Substitutions in a minibinder against trehalose 6-phosphate phosphatase

The target is trehalose 6-phosphate phosphatase from Rhodomicrobium.

Target sequence: MDFLPSLSNVGAYAFFLDFDGTLTEIADTPAAVAVDPRTPAALARLHAGTGGALAIVTGREIDTIDRFLAPLRLPVAGVHGYELRDVRGFRLTEASDDAAGARIEGVLANFAAQNPGLLLERKRGALAIHYRLRPELETLCLALVKELAAPLSGFVLTHGKMVVELRLHRATKGTAIALLMQQPPFQGRVPFFAGDDATDEDAILVVNALGGITAKVGPGESAAQYRVPDVSSFLSWLYATAGTFEGR

Starting binder sequence: MRRRRRARYQLIIIRFPDGRILVVLVGVAARDPDGRVLRGLRALARRLRRIPGVDAHVFTIESEEEYRRRR

Folding the sequences together gives this model.
């Protein structure tokens, strides 16, 4: 535990944990993710020992997390905070303009059909147009998505590697943590957050502002208070921390 | 099948420039069939987001059963 403190009174904390690159190694494909069987066991122990104050905060869908951690069912903030399952099993979804989203999807689908090689991907809470096979269309794809999104305040455009993505939501991992911290059993506890990439920085900032403990797993600039070199090191800390409830 | 047996709730989360968060649970009179409350909350969120450093989010709340039925 050279990289993270040993927590006194672990049961007084609220734990918010990223999944990919934190609780499991990042795999070559999303389907190739392998979860060490000790990890769900540790999560279950920590969840029980904190009176339920543990949640997964991830870019993945809630149902995907449930599959990886089955039969364990935790509170989960999925799709970067677009969807949330709270401790009582309620599903919270950020409201979006479904009609505007459908119109944009229709325009993008027609555009892709008129330009063979473009791929329209429909994700939960997002639309992505991939132009890897038509790289000369990059500027046109970006311009089209910008134009479609310009009158809308609830959509977020991102430009990735050979892809333009339009997210239909504004909520973040930090939004989800702030929401969970308003309700039992999280309320009144000291929050703890660990994550590995740039999408976790909002969560780190929110937890820091709440006076909590933050950890960055792996390399890269971060506002986190602590840095853990890799997933293996974080898991060692997690197992030891959950071990304080052994025999309880 | 048109039945009026489910309550629909929304909440609005407001993030302020100083890091404070306000969460307001809005229970409609068990129903919002025309979407008027949801539209009003989304309009409020848009207005709040015009204030520098302020962000706002509207969430809908469903039971797991209601969520599964829509899928």
């Amino acid at each position: 535990m050279d990289f993270l403190p040993s927590l006194s009174n672990v049961g007084a904390y609220a734990f918010f944990l990223d999944f990919d690159g934190t609780l499991t190694e990042i795999a070559d494909t999303p389907a190739a993710v392998a979860v060490d069987p000790r990890t769900p066991a540790a999560l279950a122990r920590l969840h029980a020992g904190t009176g339920g104050a543990l949640a997964i905060v991830t870019g993945r869908e809630i149902d995907t997390i449930d599959r990886f951690l089955a039969p364990l069912r935790l509170p989960v903030a999925g799709v970067h905070g677009y969807e949330l399952r709270d401790v009582r099993g309620f599903r919270l979804t950020e409201a979006s303009d479904d009609a505007a989203g459908a119109r944009i999807e229709g325009v993008l689908a027609n555009f892709a059909a008129q330009n063979p090689g473009l791929l329209l991907e429909r994700k939960r809470g997002a639309l992505a147009i991939h132009y890897r096979l038509r790289p000369e269309l990059e500027t046109l794809c970006l311009a089209l998505v910008k134009e479609l999104a310009a009158p809308l305040s609830g959509f977020v455009l991102t430009h990735g590697k050979m892809v333009v993505e339009l997210r239909l939501h504004r909520a973040t991992k930090g939004t989800a943590i702030a929401l969970l911290m308003q309700q039992p059993p999280f309320q009144g506890r000291v929050p703890f957050f660990a994550g590995d990439d740039a999408t976790d920085e909002d969560a780190i900032l929110v937890v820091n502002a709440l006076g909590g403990i933050t950890a960055k797993v792996g390399p890269g600039e971060s506002a986190a208070q602590y840095r853990v070199p890799d997933v293996s090191s974080f898991l060692s800390w997690l197992y030891a921390t959950a071990g304080t409830f052994e025999g309880r | 099948m048109r039945r009026r047996r489910r309550a629909r709730y929304q909440l609005i989360i407001i993030r302020f420039p100083d890091g404070r968060i306000l969460v307001v649970l809005v229970g409609v009179a068990a129903r919002d069939p025309d979407g008027r409350v949801l539209r009003g909350l989304r309009a409020l969120a848009r207005r709040l987001r015009r204030i520098p450093g302020v962000d706002a989010h509207v969430f809908t709340i469903e039971s797991e059963e209601e969520y599964r039925r829509r899928r």

All structures and binding effects described here are computed; none are measured.

1. Arg15Ile replaces an arginine in the binder's first strand that forms a salt bridge with target Asp202. Predicted engagement with the target intensifies, and this design becomes the template, the basis for further substitutions and comparisons. Ile15 only grazes target Ala178, but binder Ile13 and Phe59 gain contacts with target Ala178 and Leu179, respectively. A nonpolar side chain may sit more easily beside this hydrophobic helix face.

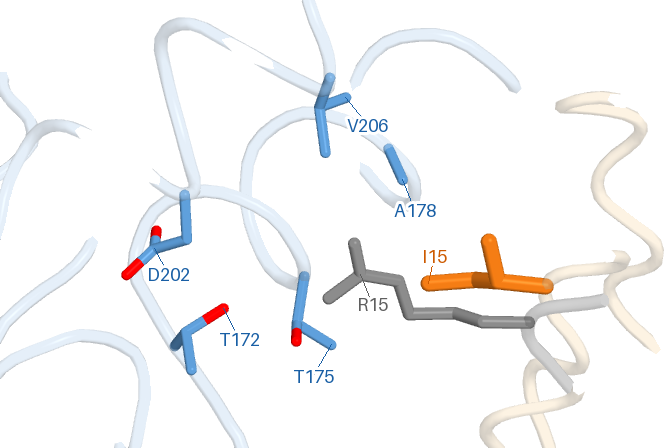
Arg15Ile, with the old side chain gray, the new one orange, and target residues including Ala178 and Asp202 blue. Only one of the repeated predictions is pictured each time, with dashes for its possible hydrogen bonds; the text follows the consensus of the predictions, so the two can differ.

2. Ala7Tyr enlarges a first-strand residue with no stable target contact. Predicted affinity decreases relative to the template, which is kept. Tyr7 finds no partner either, and binder Leu11, Ile13 and Val23 lose contacts with the target helix. The added bulk may disturb the strands indirectly.

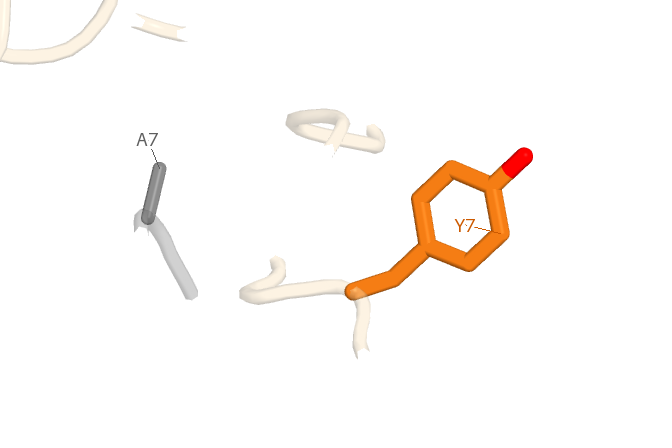
Ala7Tyr, with the old binder overlaid on the new pose and no target residue near enough to draw.

3. Gln10Leu, Leu25Ile and Val58Leu alter all three binder strands. Gln10 and Leu25 lack lasting target contacts, while Val58 touches target Ala95 and pairs with its backbone. This design is predicted to bind more tightly and becomes the template. Leu10 and Ile25 reach target Leu179, Ile25 also meets target Gln182, and Leu58 preserves the valine's contacts. Binder Ile12 takes over from Leu11 and Ile13 against the target helix. Better hydrophobic coverage is a plausible cause, though no single substitution can be credited.

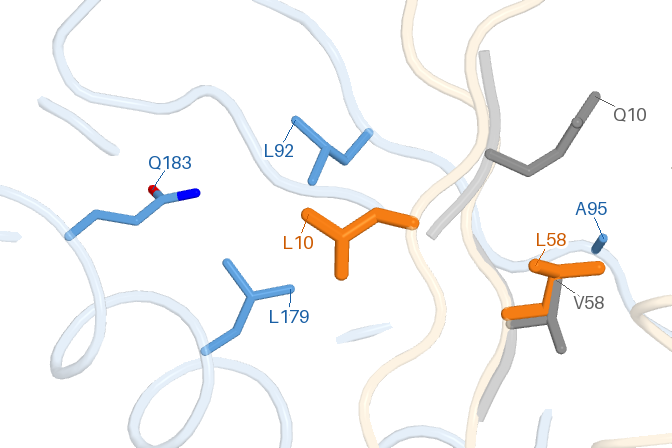
Val58Leu and Gln10Leu with target Leu92, Ala95, Leu179 and Gln183.

4. Val23Ala, Arg42Met and Phe59Val come together. Val23 touches target Ala178 and Gln182, Arg42 grazes target Ala95 and Ser96, and Phe59 lies between the target's strand (Leu92 to Glu94) and helix (Thr175, Leu179). The substitutions make modelled binding much weaker. The binder shifts: Met42 meets target Ser96 and Asp97, but Ala23 loses contact and Val59 reaches only target Leu92 and Thr93. The smaller side chains probably underfill the interface.

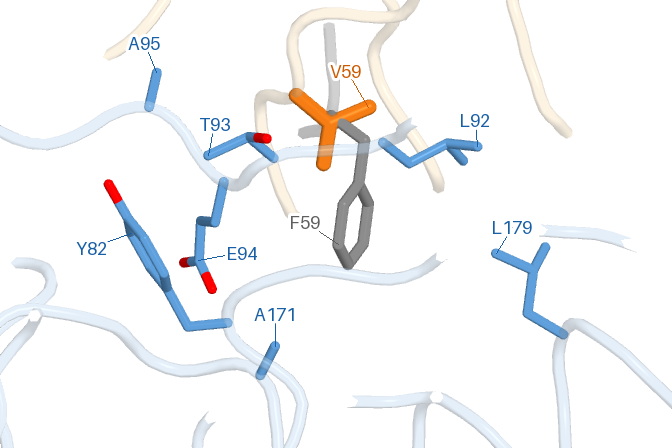
Phe59Val with target Leu92, Thr93, Glu94 and Leu179.

5. Phe59Tyr, Glu64Asp and Tyr67Glu change that bridging ring and the binder's second helix. Glu64 forms a salt bridge with target Arg91; Tyr67 rests against it and hydrogen-bonds to target Glu83 and Arg124. Engagement is expected to fade. Tyr59 gains a hydrogen bond to the backbone of target Gly81, but Asp64 merely brushes target Phe90 and Glu67 has no partner. The new bond apparently cannot offset the losses.

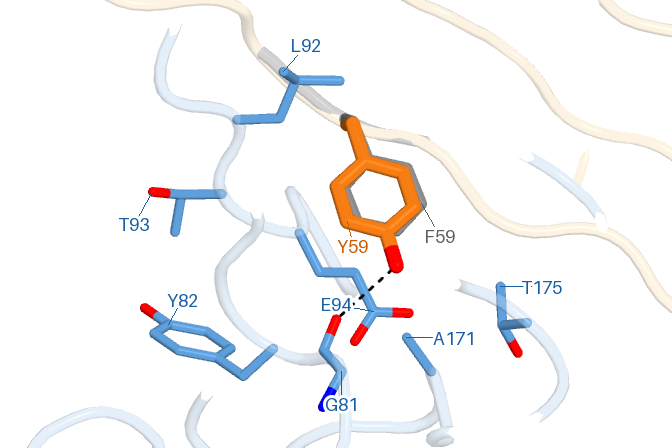
Phe59Tyr with target Gly81, Leu92, Glu94 and Thr175.

6. Ile25Pro replaces a second-strand residue lying against target Leu179 and Gln182. Computed affinity falls far below the template's. Pro25 makes no lasting contact, and binder Arg8, Leu10 and Ile12 also lose contacts. Proline lacks an amide hydrogen and restricts the backbone, so it probably distorts the sheet.

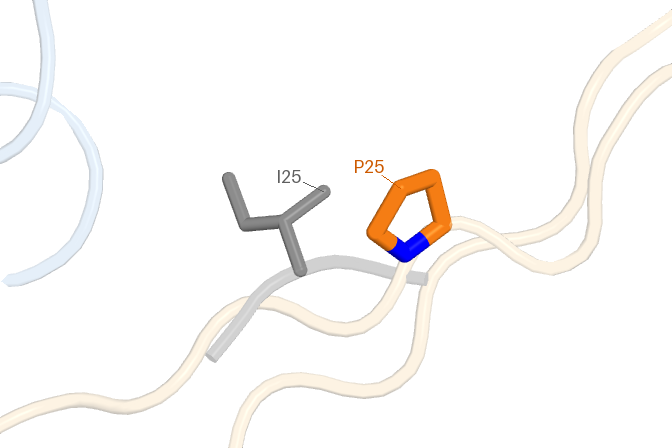
Ile25Pro, with the old binder superimposed on the new pose and no target residue within drawing range.

7. Ile12Glu, Thr60Val and Ser63Asp are combined. Ile12 touches target Ala178 and Leu179, Thr60 hydrogen-bonds to target Thr93, and Ser63 meets target Phe90. This design is predicted to bind far less tightly than the template. In a shifted pose, Glu12 meets target Gln182 instead, Val60 keeps only the backbone pairing, and Asp63 disengages. Charges beside nonpolar surfaces and the missing threonine hydroxyl may all contribute.

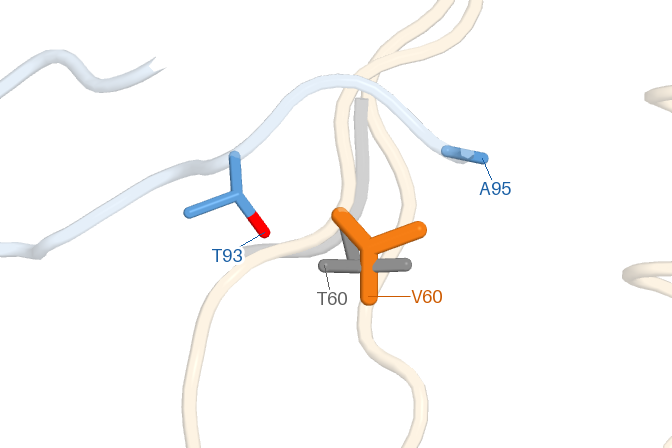
Thr60Val with target Thr93 and Ala95.

8. Leu58Asp changes the third-strand side chain covering target Ala95. It makes predicted binding much weaker. Asp58 retains the backbone hydrogen bond but loses the nonpolar contact, and the binder's first-strand contacts rearrange. Backbone pairing alone seems insufficient here, and a carboxylate is a poor partner for alanine's methyl group.

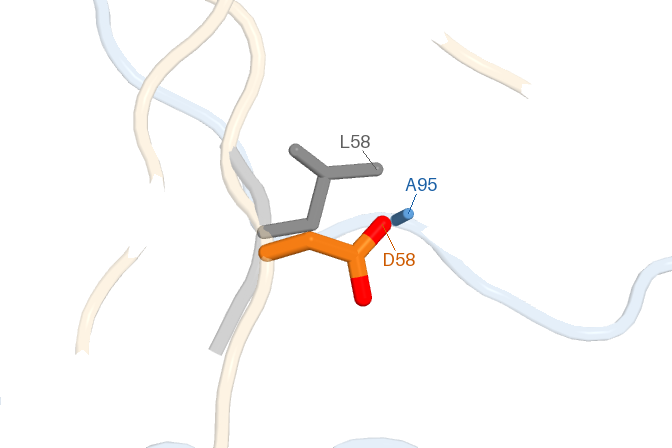
Leu58Asp with target Ala95.

9. Leu58Phe, Glu64Tyr and Arg68His replace the leucine on target Ala95 and the residues salt-bridged to target Arg91 and Asp63, respectively. Modelled engagement fades sharply. Phe58 keeps the leucine's contacts, but Tyr64 and His68 have none, and binder Tyr67 loses its hydrogen bonds. Release of the binder's second helix is a likely cause, although the larger ring at 58 may contribute.

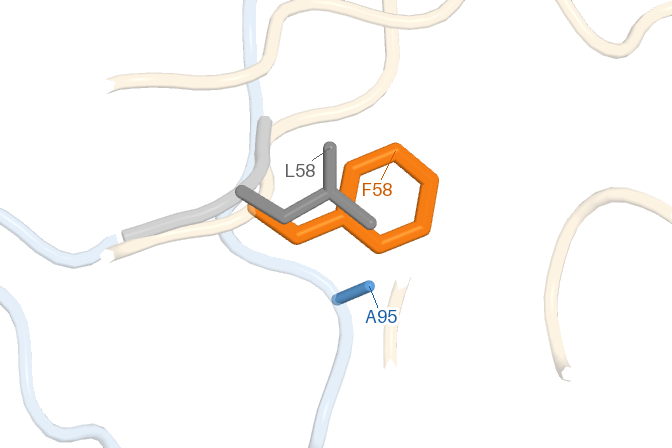
Leu58Phe with target Ala95.

10. Ser63Ile alters the binder loop residue beside target Phe90. Predicted affinity decreases greatly against the template. Ile63 still touches that ring, but the pose moves and binder Arg8, Leu10 and Ile12 lose contacts. The local contact does not explain this; the loop may need a small or polar residue.

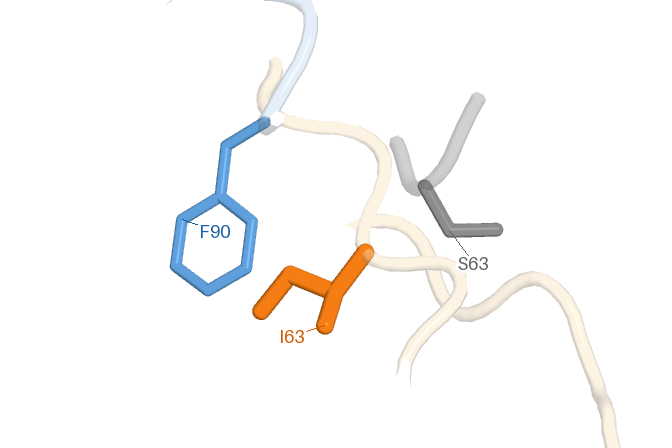
Ser63Ile with target Phe90.

11. Ile25Pro, His57Phe and Thr60Val are applied together. Ile25 meets the target helix, Thr60 bonds to target Thr93, and His57 hydrogen-bonds to target Glu94 and Thr175. The design is expected to bind far less tightly than the template. Pro25 disengages, Phe57 occupies the histidine's site without its hydrogen bonds, and Val60 retains only backbone pairing. Since the proline alone causes a large loss, the other effects remain unresolved.

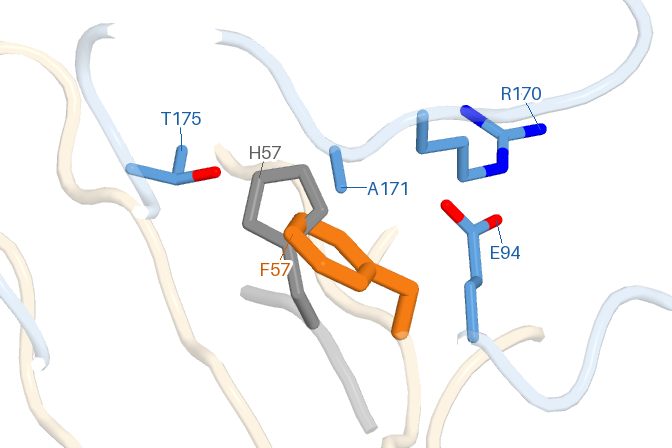
His57Phe with target Glu94, Arg170, Ala171 and Thr175.

12. Ile12Trp enlarges the side chain on target Ala178 and Leu179. It makes computed binding weaker. Trp12 keeps both partners and adds target Thr175, but binder His57 loses its hydrogen bond to that threonine and Phe59 no longer touches it. The indole may crowd out better interactions.

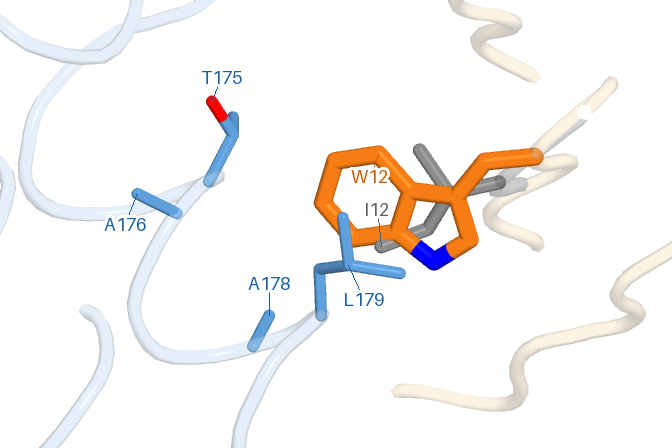
Ile12Trp with target Thr175, Ala176, Ala178 and Leu179.

13. Phe59His, Arg68Gln and Arg71Gln replace the bridging ring, the partner of target Asp63, and an arginine against target Arg124. Predicted engagement fades. His59 hydrogen-bonds to the backbone of target Glu94 but leaves target Leu92, Thr175 and Leu179, while the glutamines only skim target Arg91 and Arg124. Lost hydrophobic contact and charge pairing probably outweigh any relief of repulsion between arginines.

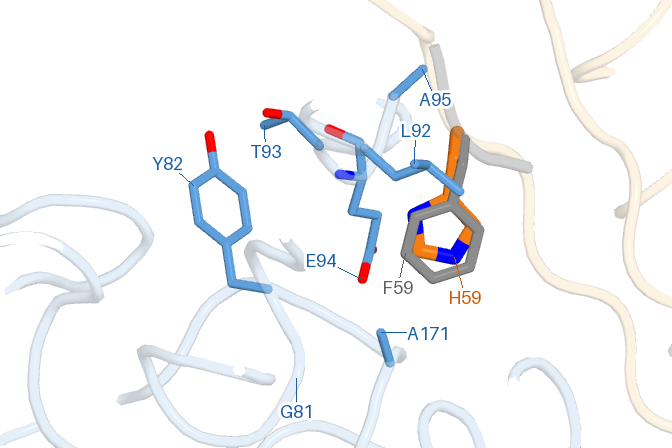
Phe59His with target Leu92, Thr93 and Glu94.

14. Ile12Phe, Ile21Leu and Ser63Thr are combined. Ile12 contacts target Ala178 and Leu179, Ile21 rests on target Val206, Ala209 and Leu210, and Ser63 meets target Phe90. Modelled affinity decreases relative to the template. Phe12 loses contact, Leu21 moves to target Ala178 and Gln182, and Thr63 keeps the serine's partner. Shape, as well as hydrophobicity, may matter at binder positions 12 and 21.

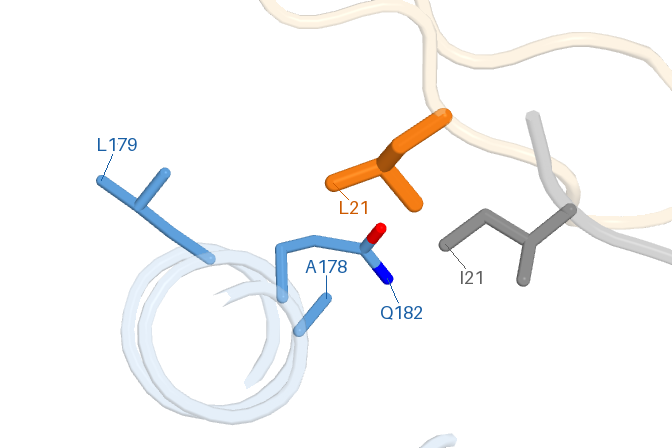
Ile21Leu with target Ala178, Leu179 and Gln182, the old binder overlaid on the new pose.

15. Ser63Thr alone adds a methyl group to the residue touching target Phe90. This design is predicted to bind about as tightly as the template, which is retained. Contacts are unchanged. Threonine branches like isoleucine, so its hydroxyl or smaller size may explain why it is tolerated. The loss in design 14 therefore probably involves the other substitutions.

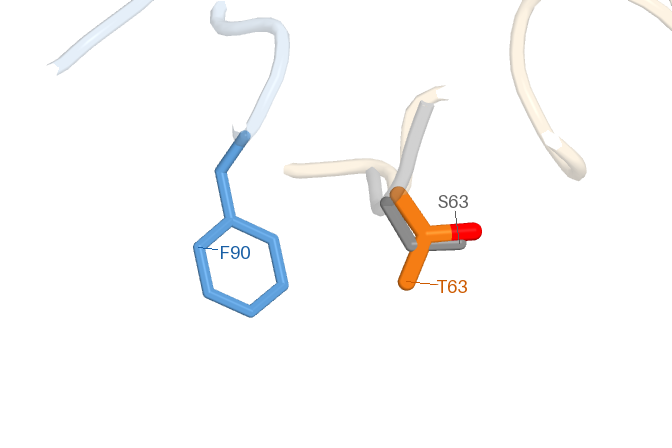
Ser63Thr with target Phe90.

16. Arg20Lys, Ile25Pro and Leu38Ala change a loop residue without target partners, the isoleucine on target Leu179 and Gln182, and a first-helix residue grazing target Ala95. They make predicted binding much weaker. None of the new residues holds a contact, and binder Arg8, Leu10 and Ile12 lose contacts as in design 6. The proline could account for this.

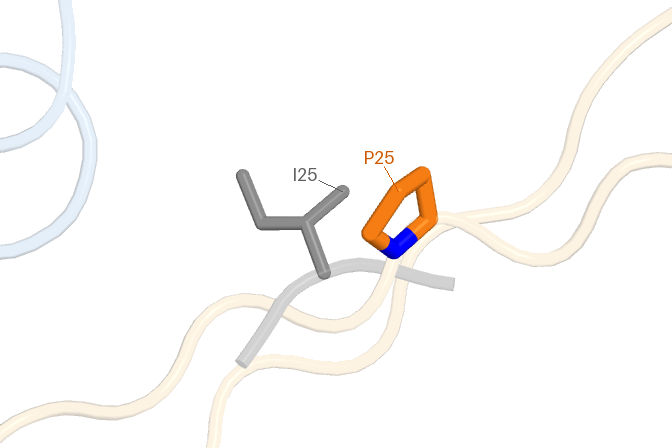
Ile25Pro, with the old binder overlaid on this design's pose and no target residue close enough to show.

17. Ile12Pro, Ile14Pro and Ile21Leu replace first-strand isoleucines that together cover target Thr175, Ala178 and Leu179, and the loop residue on target Val206, Ala209 and Leu210. Engagement is expected to fade greatly. All three positions lose contact, and binder Val23 and Ile25 leave target Gln182. The prolines likely disrupt the strand and its neighbor.

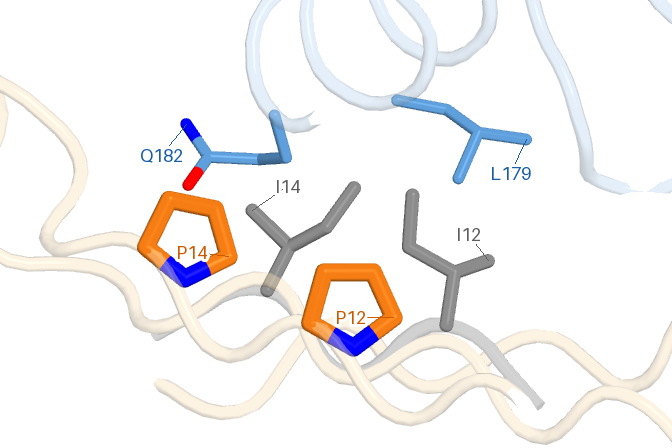
Ile12Pro and Ile14Pro with target Leu179 and Gln182, the old binder superimposed on the new pose.

Design 3 is the best overall, carrying Gln10Leu, Arg15Ile, Leu25Ile and Val58Leu. It is predicted to bind far better than the starting binder, and its interface is modelled with confidence.

Final binder sequence: MRRRRRARYLLIIIIFPDGRILVVIVGVAARDPDGRVLRGLRALARRLRRIPGVDAHLFTIESEEEYRRRR

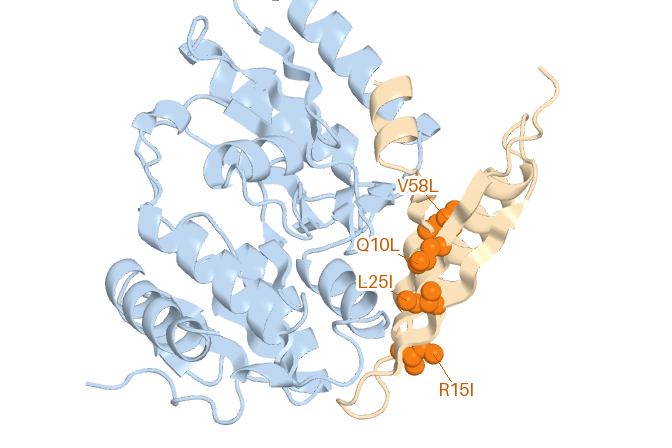
The final complex, with the target pale blue, the binder pale orange, and side chains that differ from the start as orange spheres.

The predictions favor a binder strand that pairs with target Arg91, Thr93 and Ala95 through the backbones of Glu62, Thr60 and Leu58. Along it they prefer an aliphatic residue at 58 and, judging from combined substitutions, a hydrogen-bonding histidine at 57 and a phenylalanine at 59 spanning the target's strand and helix.

They also favor medium-sized aliphatic side chains at binder positions 10, 12, 14, 23 and 25 around target Ala178 and Leu179, isoleucine over arginine at 15, and Ile21 against target Val206, Ala209 and Leu210. At the polar edge, binder Glu64, Tyr67 and Arg68 appear worth keeping for their salt bridges and hydrogen bonds, with serine or threonine at 63. The predictions disfavor proline in the binder's strands, acidic residues at nonpolar contacts, large aromatics at 7 or 12, and isoleucine at 63.